The target, the transcriptional regulator MraZ from Iamia: MGHASVETEGEARRDDGPAPAPPSRLCGRFTNGIDAKSRVVMPAAFRAPFAADGGLITPWRGTCLAAMAPGEFDLYVARAAASLADAGEDVDRHLSTLWSSTVTFGLDLQGRLVLPEEVRSQVGITDEVRFQGRGRRVELWPGAITAEELDERADHLVTLGVVQSAYIPELES

The starting design, an 80-residue minibinder: SKKEKLEKLFKAVLANPSDLEVIQEFIDYNNEILSRGDREKIDKKNDYLDEIIEIAQSPLSKGEKQEKMKKVYEKILKLQ

Predicted complex (target, then binder):
């Protein structure tokens, strides 16, 4: 397995270029407890996208939190900006709200992330987190949600989803 | 068995008590077998695993790391 040493001297831009990371294939469901310091173990299956640079956690469609690696979060922001622009919204104002609701995280050597009470209470997470892989992101749900409820709520909200979160000041009234 | 795998992984830690990759395997297995339920046990497990990491990263000699890690391991076993 020490086979890559020669390749690192070749193309100087392979490892540090703007090329997107390989697509993540995050799938599966895991539930872990939150400790007294608001830390929770990220399941090992979900750690690879976050190992080098951590990630960002943001409220997701009002029902859960979403964790994304920085590159994936940048793509999400770009898609949200395009959707807001298409809707005639003030892009800068909405993105400012998005960033103010977002926290960064890293994983410690135990694979734990800090999930502050202020952040997790927004979605009803108290003492256990149910981690759900969703391809390129990890969703964090309250531990009491069943697998069937999780799938049903996620499918419904994806259908209603990104456009509503980026667009829907009118629906609040 | 869970106890046999845990002991095998800990023996690997003692053989290389500064190697964080070896220690990570031990940590991951501990987090797998005690991941939910009793918050007090989860808190204690986390504290003990943090001690293992702190010992590994300390300037102590290999023998000193091994002795301190063995004491922490005994506490980890009592959580099982």
């Amino acid at each position: 397995m020490g086979h890559a040493s020669v390749e690192t001297e070749g193309e100087a831009r392979r490892d540090d270029g703007p090329a997107p990371a390989p697509p993540s294939r995050l799938c599966g469901r895991f539930t872990n407890g939150i400790d007294a310091k608001s830390r929770v173990v990220m399941p090992a299956a979900f750690r690879a996208p976050f190992a080098a640079d951590g990630g960002l956690i943001t409220p997701w469609r009002g029902t859960c939190l979403a964790a994304m690696a920085p590159g994936e979060f940048d793509l999400y922001v770009a898609r949200a900006a395009a959707s807001l622009a298409d809707a005639g919204e003030d892009v800068d104002r909405h993105l400012s709200t998005l960033w103010s609701s977002t926290v960064t995280f890293g994983l410690d050597l135990q694979g734990r992330l800090v999930l502050p009470e202020e952040v997790r209470s927004q979605v009803g997470i108290t003492d256990e987190v149910r981690f759900q892989g969703r391809g390129r992101r990890v969703e964090l749900w309250p531990g009491a949600i069943t697998a069937e409820e999780l799938d049903e709520r996620a499918d419904h909200l994806v259908t209603l989803g990104v456009v509503q979160s980026a667009y829907i000041p009118e629906l609040e009234s | 068995s869970k106890k046999e795998k845990l002991e095998k992984l800990f023996k690997a830690v003692l053989a290389n008590p500064s190697d964080l990759e070896v220690i990570q395997e031990f940590i991951d297995y501990n987090n797998e077998i005690l991941s939910r339920g009793d918050r007090e046990k989860i808190d204690k497990k986390n504290d003990y695993l943090d001690e293992i990491i702190e010992i590994a990263q300390s300037p102590l000699s290999k023998g000193e790391k091994q002795e301190k890690m063995k004491k922490v391991y005994e506490k980890i076993l009592k959580l099982q």

The site on MraZ is mostly strands and loops, with exposed backbone at G33 and A36, a loop carrying L109 and Q110, and the charged residues D35, R39, R47, R112 and E128. The binder meets it with its second and third helices and the loop between them. All structures and outcomes described here are computed predictions, not laboratory measurements.

What happens when N31, which rests against target V41 from the binder's second helix, becomes arginine? N31R is predicted to bind more weakly than the starting design. The mutant cannot be placed reliably, so we can only infer that the long, charged side chain fits poorly.

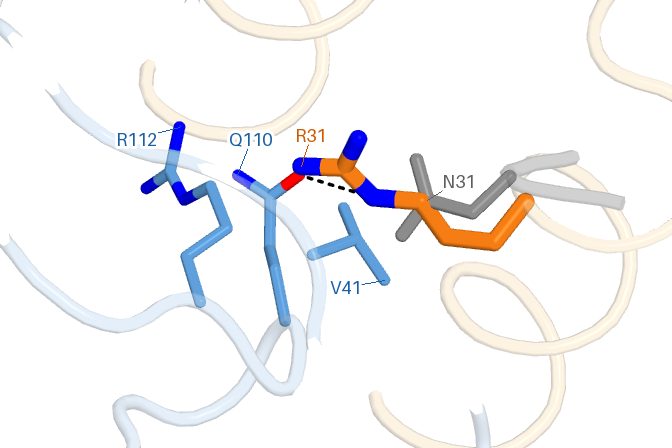
N31R beside target V41, Q110 and R112, with the old side chain gray, the new one orange and target residues blue. Dashes in these pictures mark polar contacts in a single prediction; the description keeps to bonds found in a majority of the models.

Binder D28 forms a salt bridge with target R47, so what does D28P do? Predicted affinity decreases, and the pose becomes uncertain. Proline removes the charge and lacks the backbone NH that a helix uses, and either could be responsible.

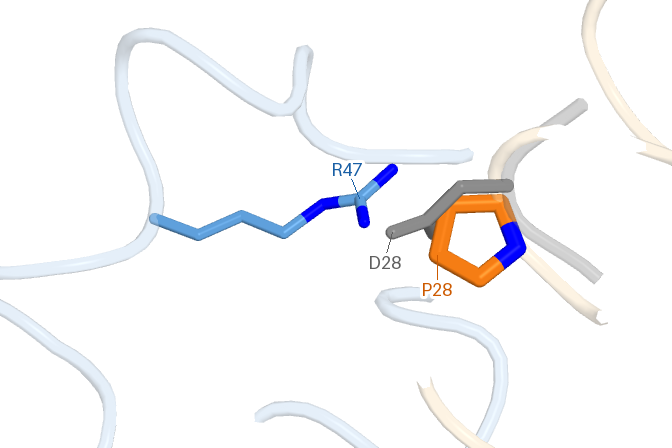
D28P with target R47.

How does threonine fare against target V41, in the mutation N31T? It underperforms in silico, with no dependable pose. Since both a long and a compact replacement fall short, asparagine's particular shape and amide group may matter.

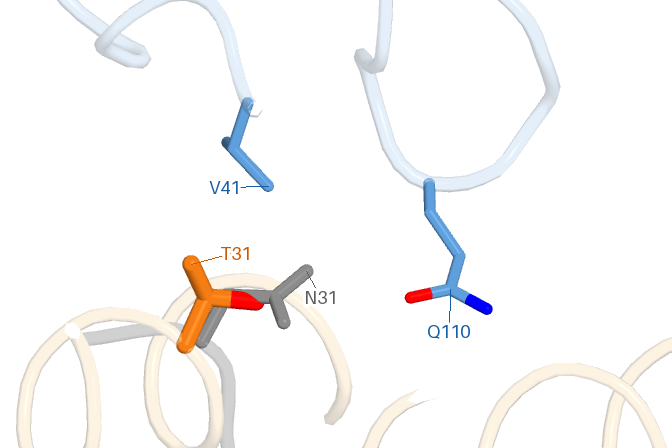
N31T near target V41 and Q110.

What about E21A, at a second-helix glutamate with no lasting target contact? The mutation is predicted to be neutral, and the starting design remains the current lead. Alanine makes no lasting contact either, which probably explains why.

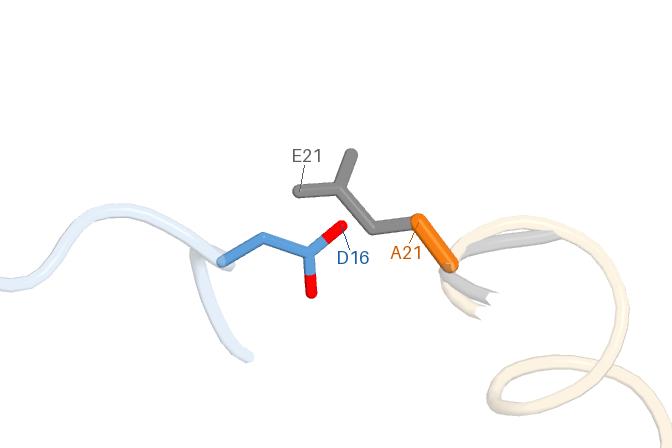
E21A and target D16, with the old binder overlaid on the new pose.

In the third helix, binder L49 lies against target Q110. What should we expect from L49T? Predicted affinity increases greatly, and this mutant becomes the current lead. Threonine hydrogen-bonds to Q110, plausibly suiting that polar amide better than leucine does. Elsewhere, binder R39 now reaches target D35 and the I34 backbone, and binder I42 meets target G33. Binder N46 loses its backbone hydrogen bond to Q110, and binder I53 its packing against target L109.

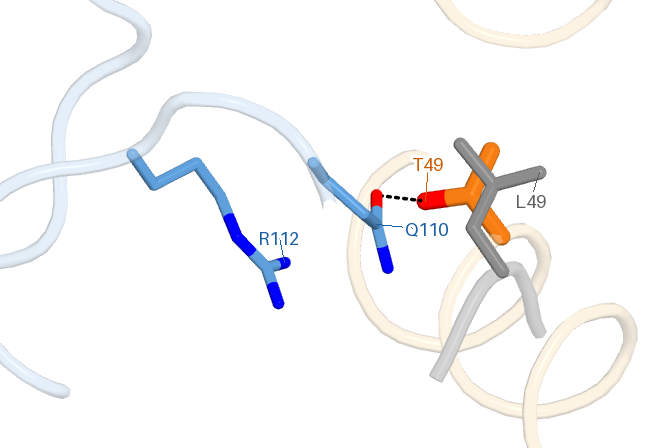
L49T with target Q110 and R112.

Does L34F matter, given that this second-helix leucine has no regular partner on the target? The mutant is predicted to bind more tightly and is carried forward. Phenylalanine finds no regular partner either, so the contacts leave the gain unexplained.

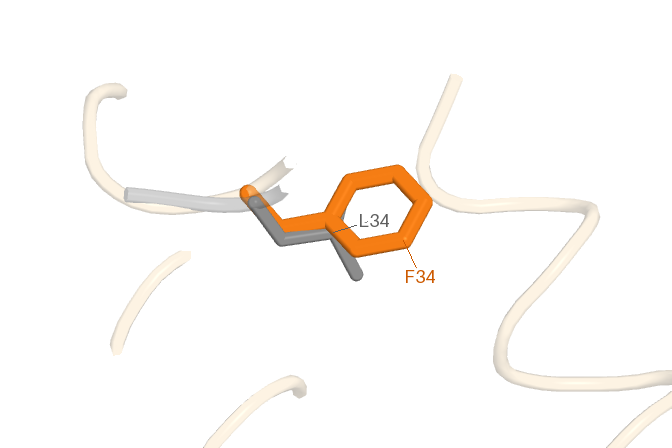
L34F, with no target residue near enough to draw.

In the binder's loop, S35 touches target N32 and shares a backbone-to-backbone hydrogen bond with G33. What follows from S35A? The predicted effect is positive, and the mutation joins the current lead. The backbone bond survives while the N32 contact goes, suggesting that the main chain does the work and the hydroxyl is dispensable.

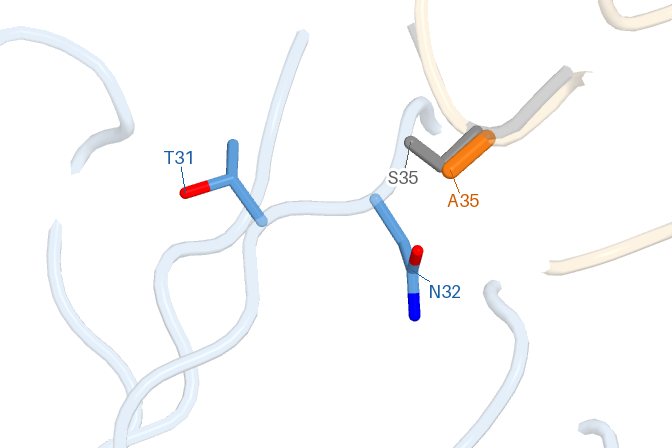
S35A beside target T31 and N32.

And K11Q, which removes a first-helix charge lying outside the interface? Predicted affinity is essentially unchanged, so lysine stays. Glutamine does not engage the target either.

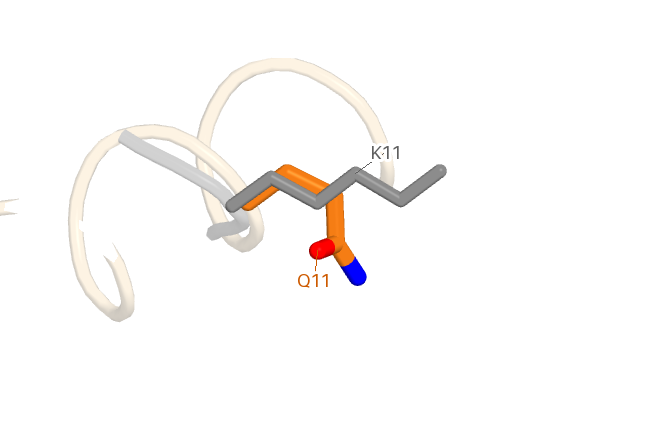
K11Q, with no target residue within drawing range.

Binder N30, in the second helix, holds no consistent contact with MraZ. How does N30A compare? It performs about level with the current lead in silico and is set aside. Alanine adds no contact of its own, and a new hydrogen bond from binder N46 to target R112 brings no evident benefit.

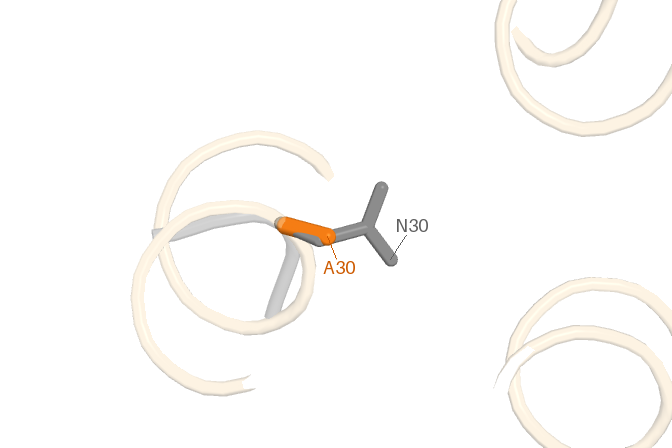
N30A, with no target residue close enough to show.

What does Q57E do, where the binder's third helix only grazes target L109? It is predicted to be deleterious. Glutamate grazes L109 in the same way, so the contacts offer no explanation, although a charge beside a nonpolar side chain may be unfavorable.

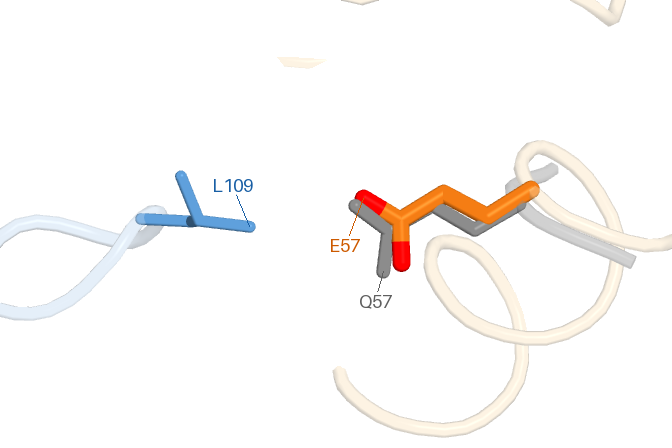
Q57E next to target L109.

On the same helix, D50 forms salt bridges with target R39 and R112 and hydrogen-bonds to Q110. What is the effect of D50T? The mutant is predicted to bind far more weakly. Its placement is unresolved, but a neutral hydroxyl is presumably a poor substitute for a carboxylate between arginines.

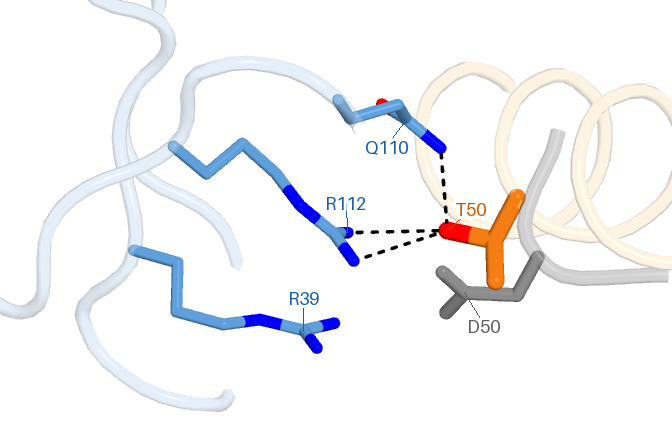
D50T among target R39, Q110 and R112.

Binder T49 now hydrogen-bonds to target Q110 through both backbone and side chain. Where does T49V leave us? Predicted affinity decreases sharply. Valine merely packs against Q110, as leucine did, and a hydrogen bond gained from binder Q24 to the target's L109 backbone does not compensate. Valine is nearly threonine's shape, so the comparison points to the hydroxyl, more than size, as threonine's advantage.

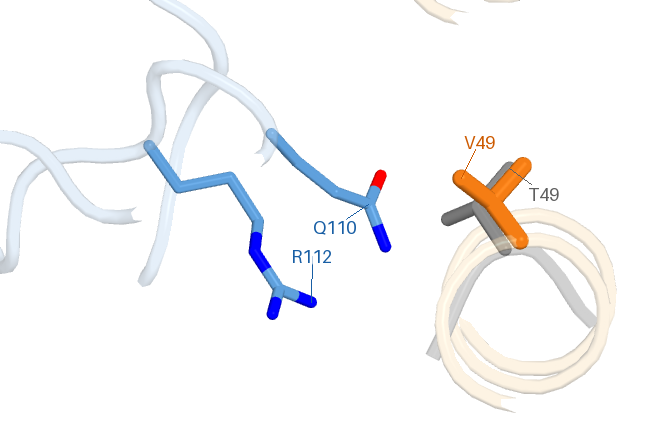
T49V beside target Q110 and R112.

What if D50G removes the binder side chain that meets target R39, Q110 and R112? The predicted effect is strongly negative, and no trustworthy pose emerges. The missing charge is the likely cause, and glycine may also loosen the helix.

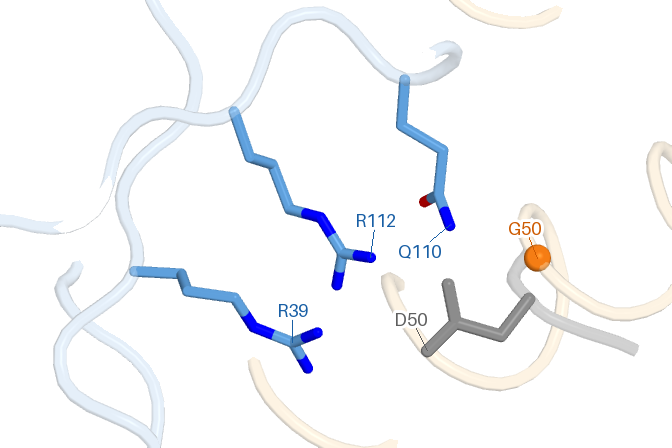
D50G with target R39, Q110 and R112.

How about D50L, which offers those same partners a nonpolar, helix-friendly residue? This mutant underperforms by a wide margin in silico, again without a clear placement. Polar, tiny and hydrophobic replacements all lack the carboxylate, making its loss the simplest shared explanation.

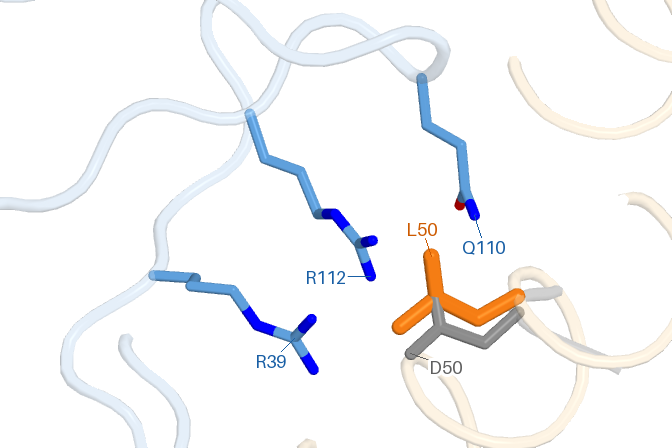
D50L overlaid on the earlier design's pose, with target R39, Q110 and R112.

The binder's own R39, in the third helix, hydrogen-bonds to the target's I34 backbone, lies against D35 and A36, and forms a salt bridge with D127, while sitting near the like charge of target R120. What comes of R39Y? It is predicted to be highly deleterious. The pose is uncertain, but tyrosine cannot form the salt bridge, and its rigid ring probably cannot follow arginine's path.

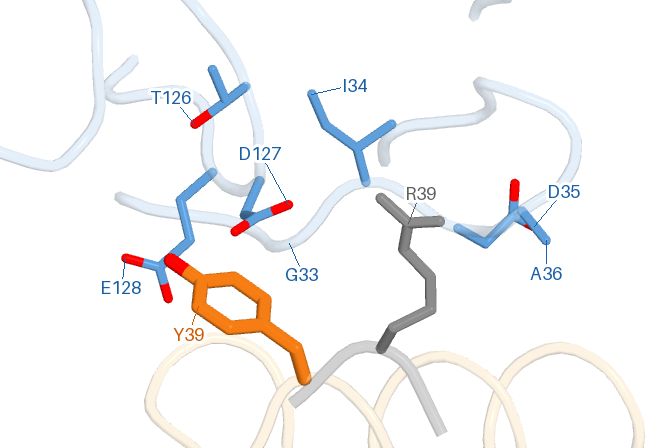
Binder R39Y overlaid on the earlier design's pose, with target G33 to A36 and T126 to E128.

What happens when L20M, D28E, N30A and D38P arrive together? Among these binder residues, only D28 has a persistent partner, target R47; L20 and N30 in the second helix and D38 in the loop have none. The combination outperforms the current lead in silico and replaces it. E28 keeps the salt bridge, and the other new residues still lack steady contacts. Hydrogen bonds appear from binder N31 to target Q110, binder N46 to target R112, and binder R39 to the target's T126 backbone, although that arginine leaves A36. No single mutation can take the credit, and N30A alone was predicted to be neutral.

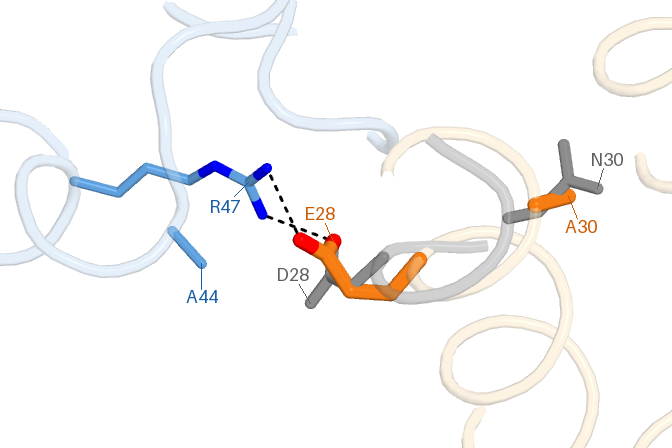
D28E and N30A with target A44 and R47.

Binder R39 now touches target D35, bonds to the I34 and T126 backbones, and pairs with D127, with target R120 still nearby. What does reversing its charge with R39D do? Predicted affinity decreases steeply, and the mutant has no well-defined pose. Aspartate is short and may be repelled by D35 and D127. Taken with tyrosine, this suggests that arginine's reach and charge outweigh any repulsion from R120.

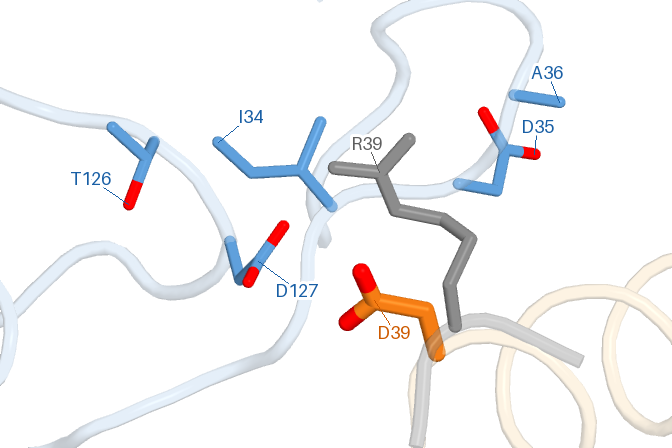
Binder R39D overlaid on the earlier design's pose, with target I34, D35, A36, T126 and D127.

The best design overall carries L20M, D28E, N30A, L34F, S35A, D38P and L49T. It is predicted to bind far more tightly than the starting design, through a confidently modelled interface.

Its sequence: SKKEKLEKLFKAVLANPSDMEVIQEFIEYANEIFARGPREKIDKKNDYTDEIIEIAQSPLSKGEKQEKMKKVYEKILKLQ

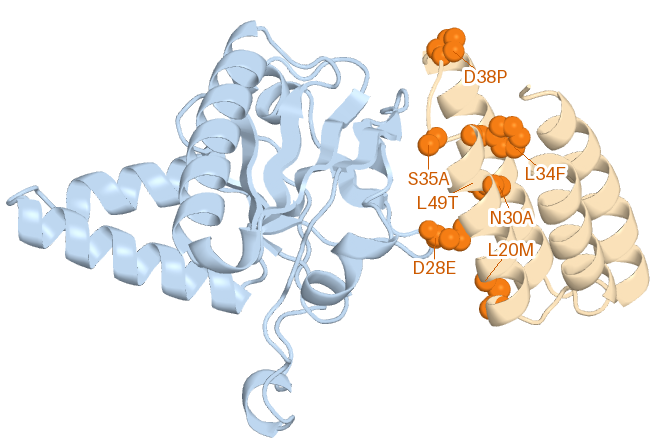
The whole final complex, with the target pale blue, the binder pale orange and side chains that differ from the start as orange spheres.

So what does MraZ want from a binder? The predictions favor a largely polar interface anchored by the third helix: a carboxylate at binder position 50 for target R39, R112 and Q110, a threonine hydroxyl at 49 for Q110, and an arginine at 39 for target D127 and nearby loop backbone. On the second helix, they favor asparagine at 31, against target V41 and Q110, and an acidic residue at 28, facing R47. Alanine suits loop position 35, whose backbone pairs with target G33, and phenylalanine is preferred at 34 for reasons the contacts do not reveal.

The same predictions argue against uncharged residues at binder position 50, nonpolar ones at 49, tyrosine or aspartate at 39, arginine or threonine at 31, proline at 28 and glutamate at 57.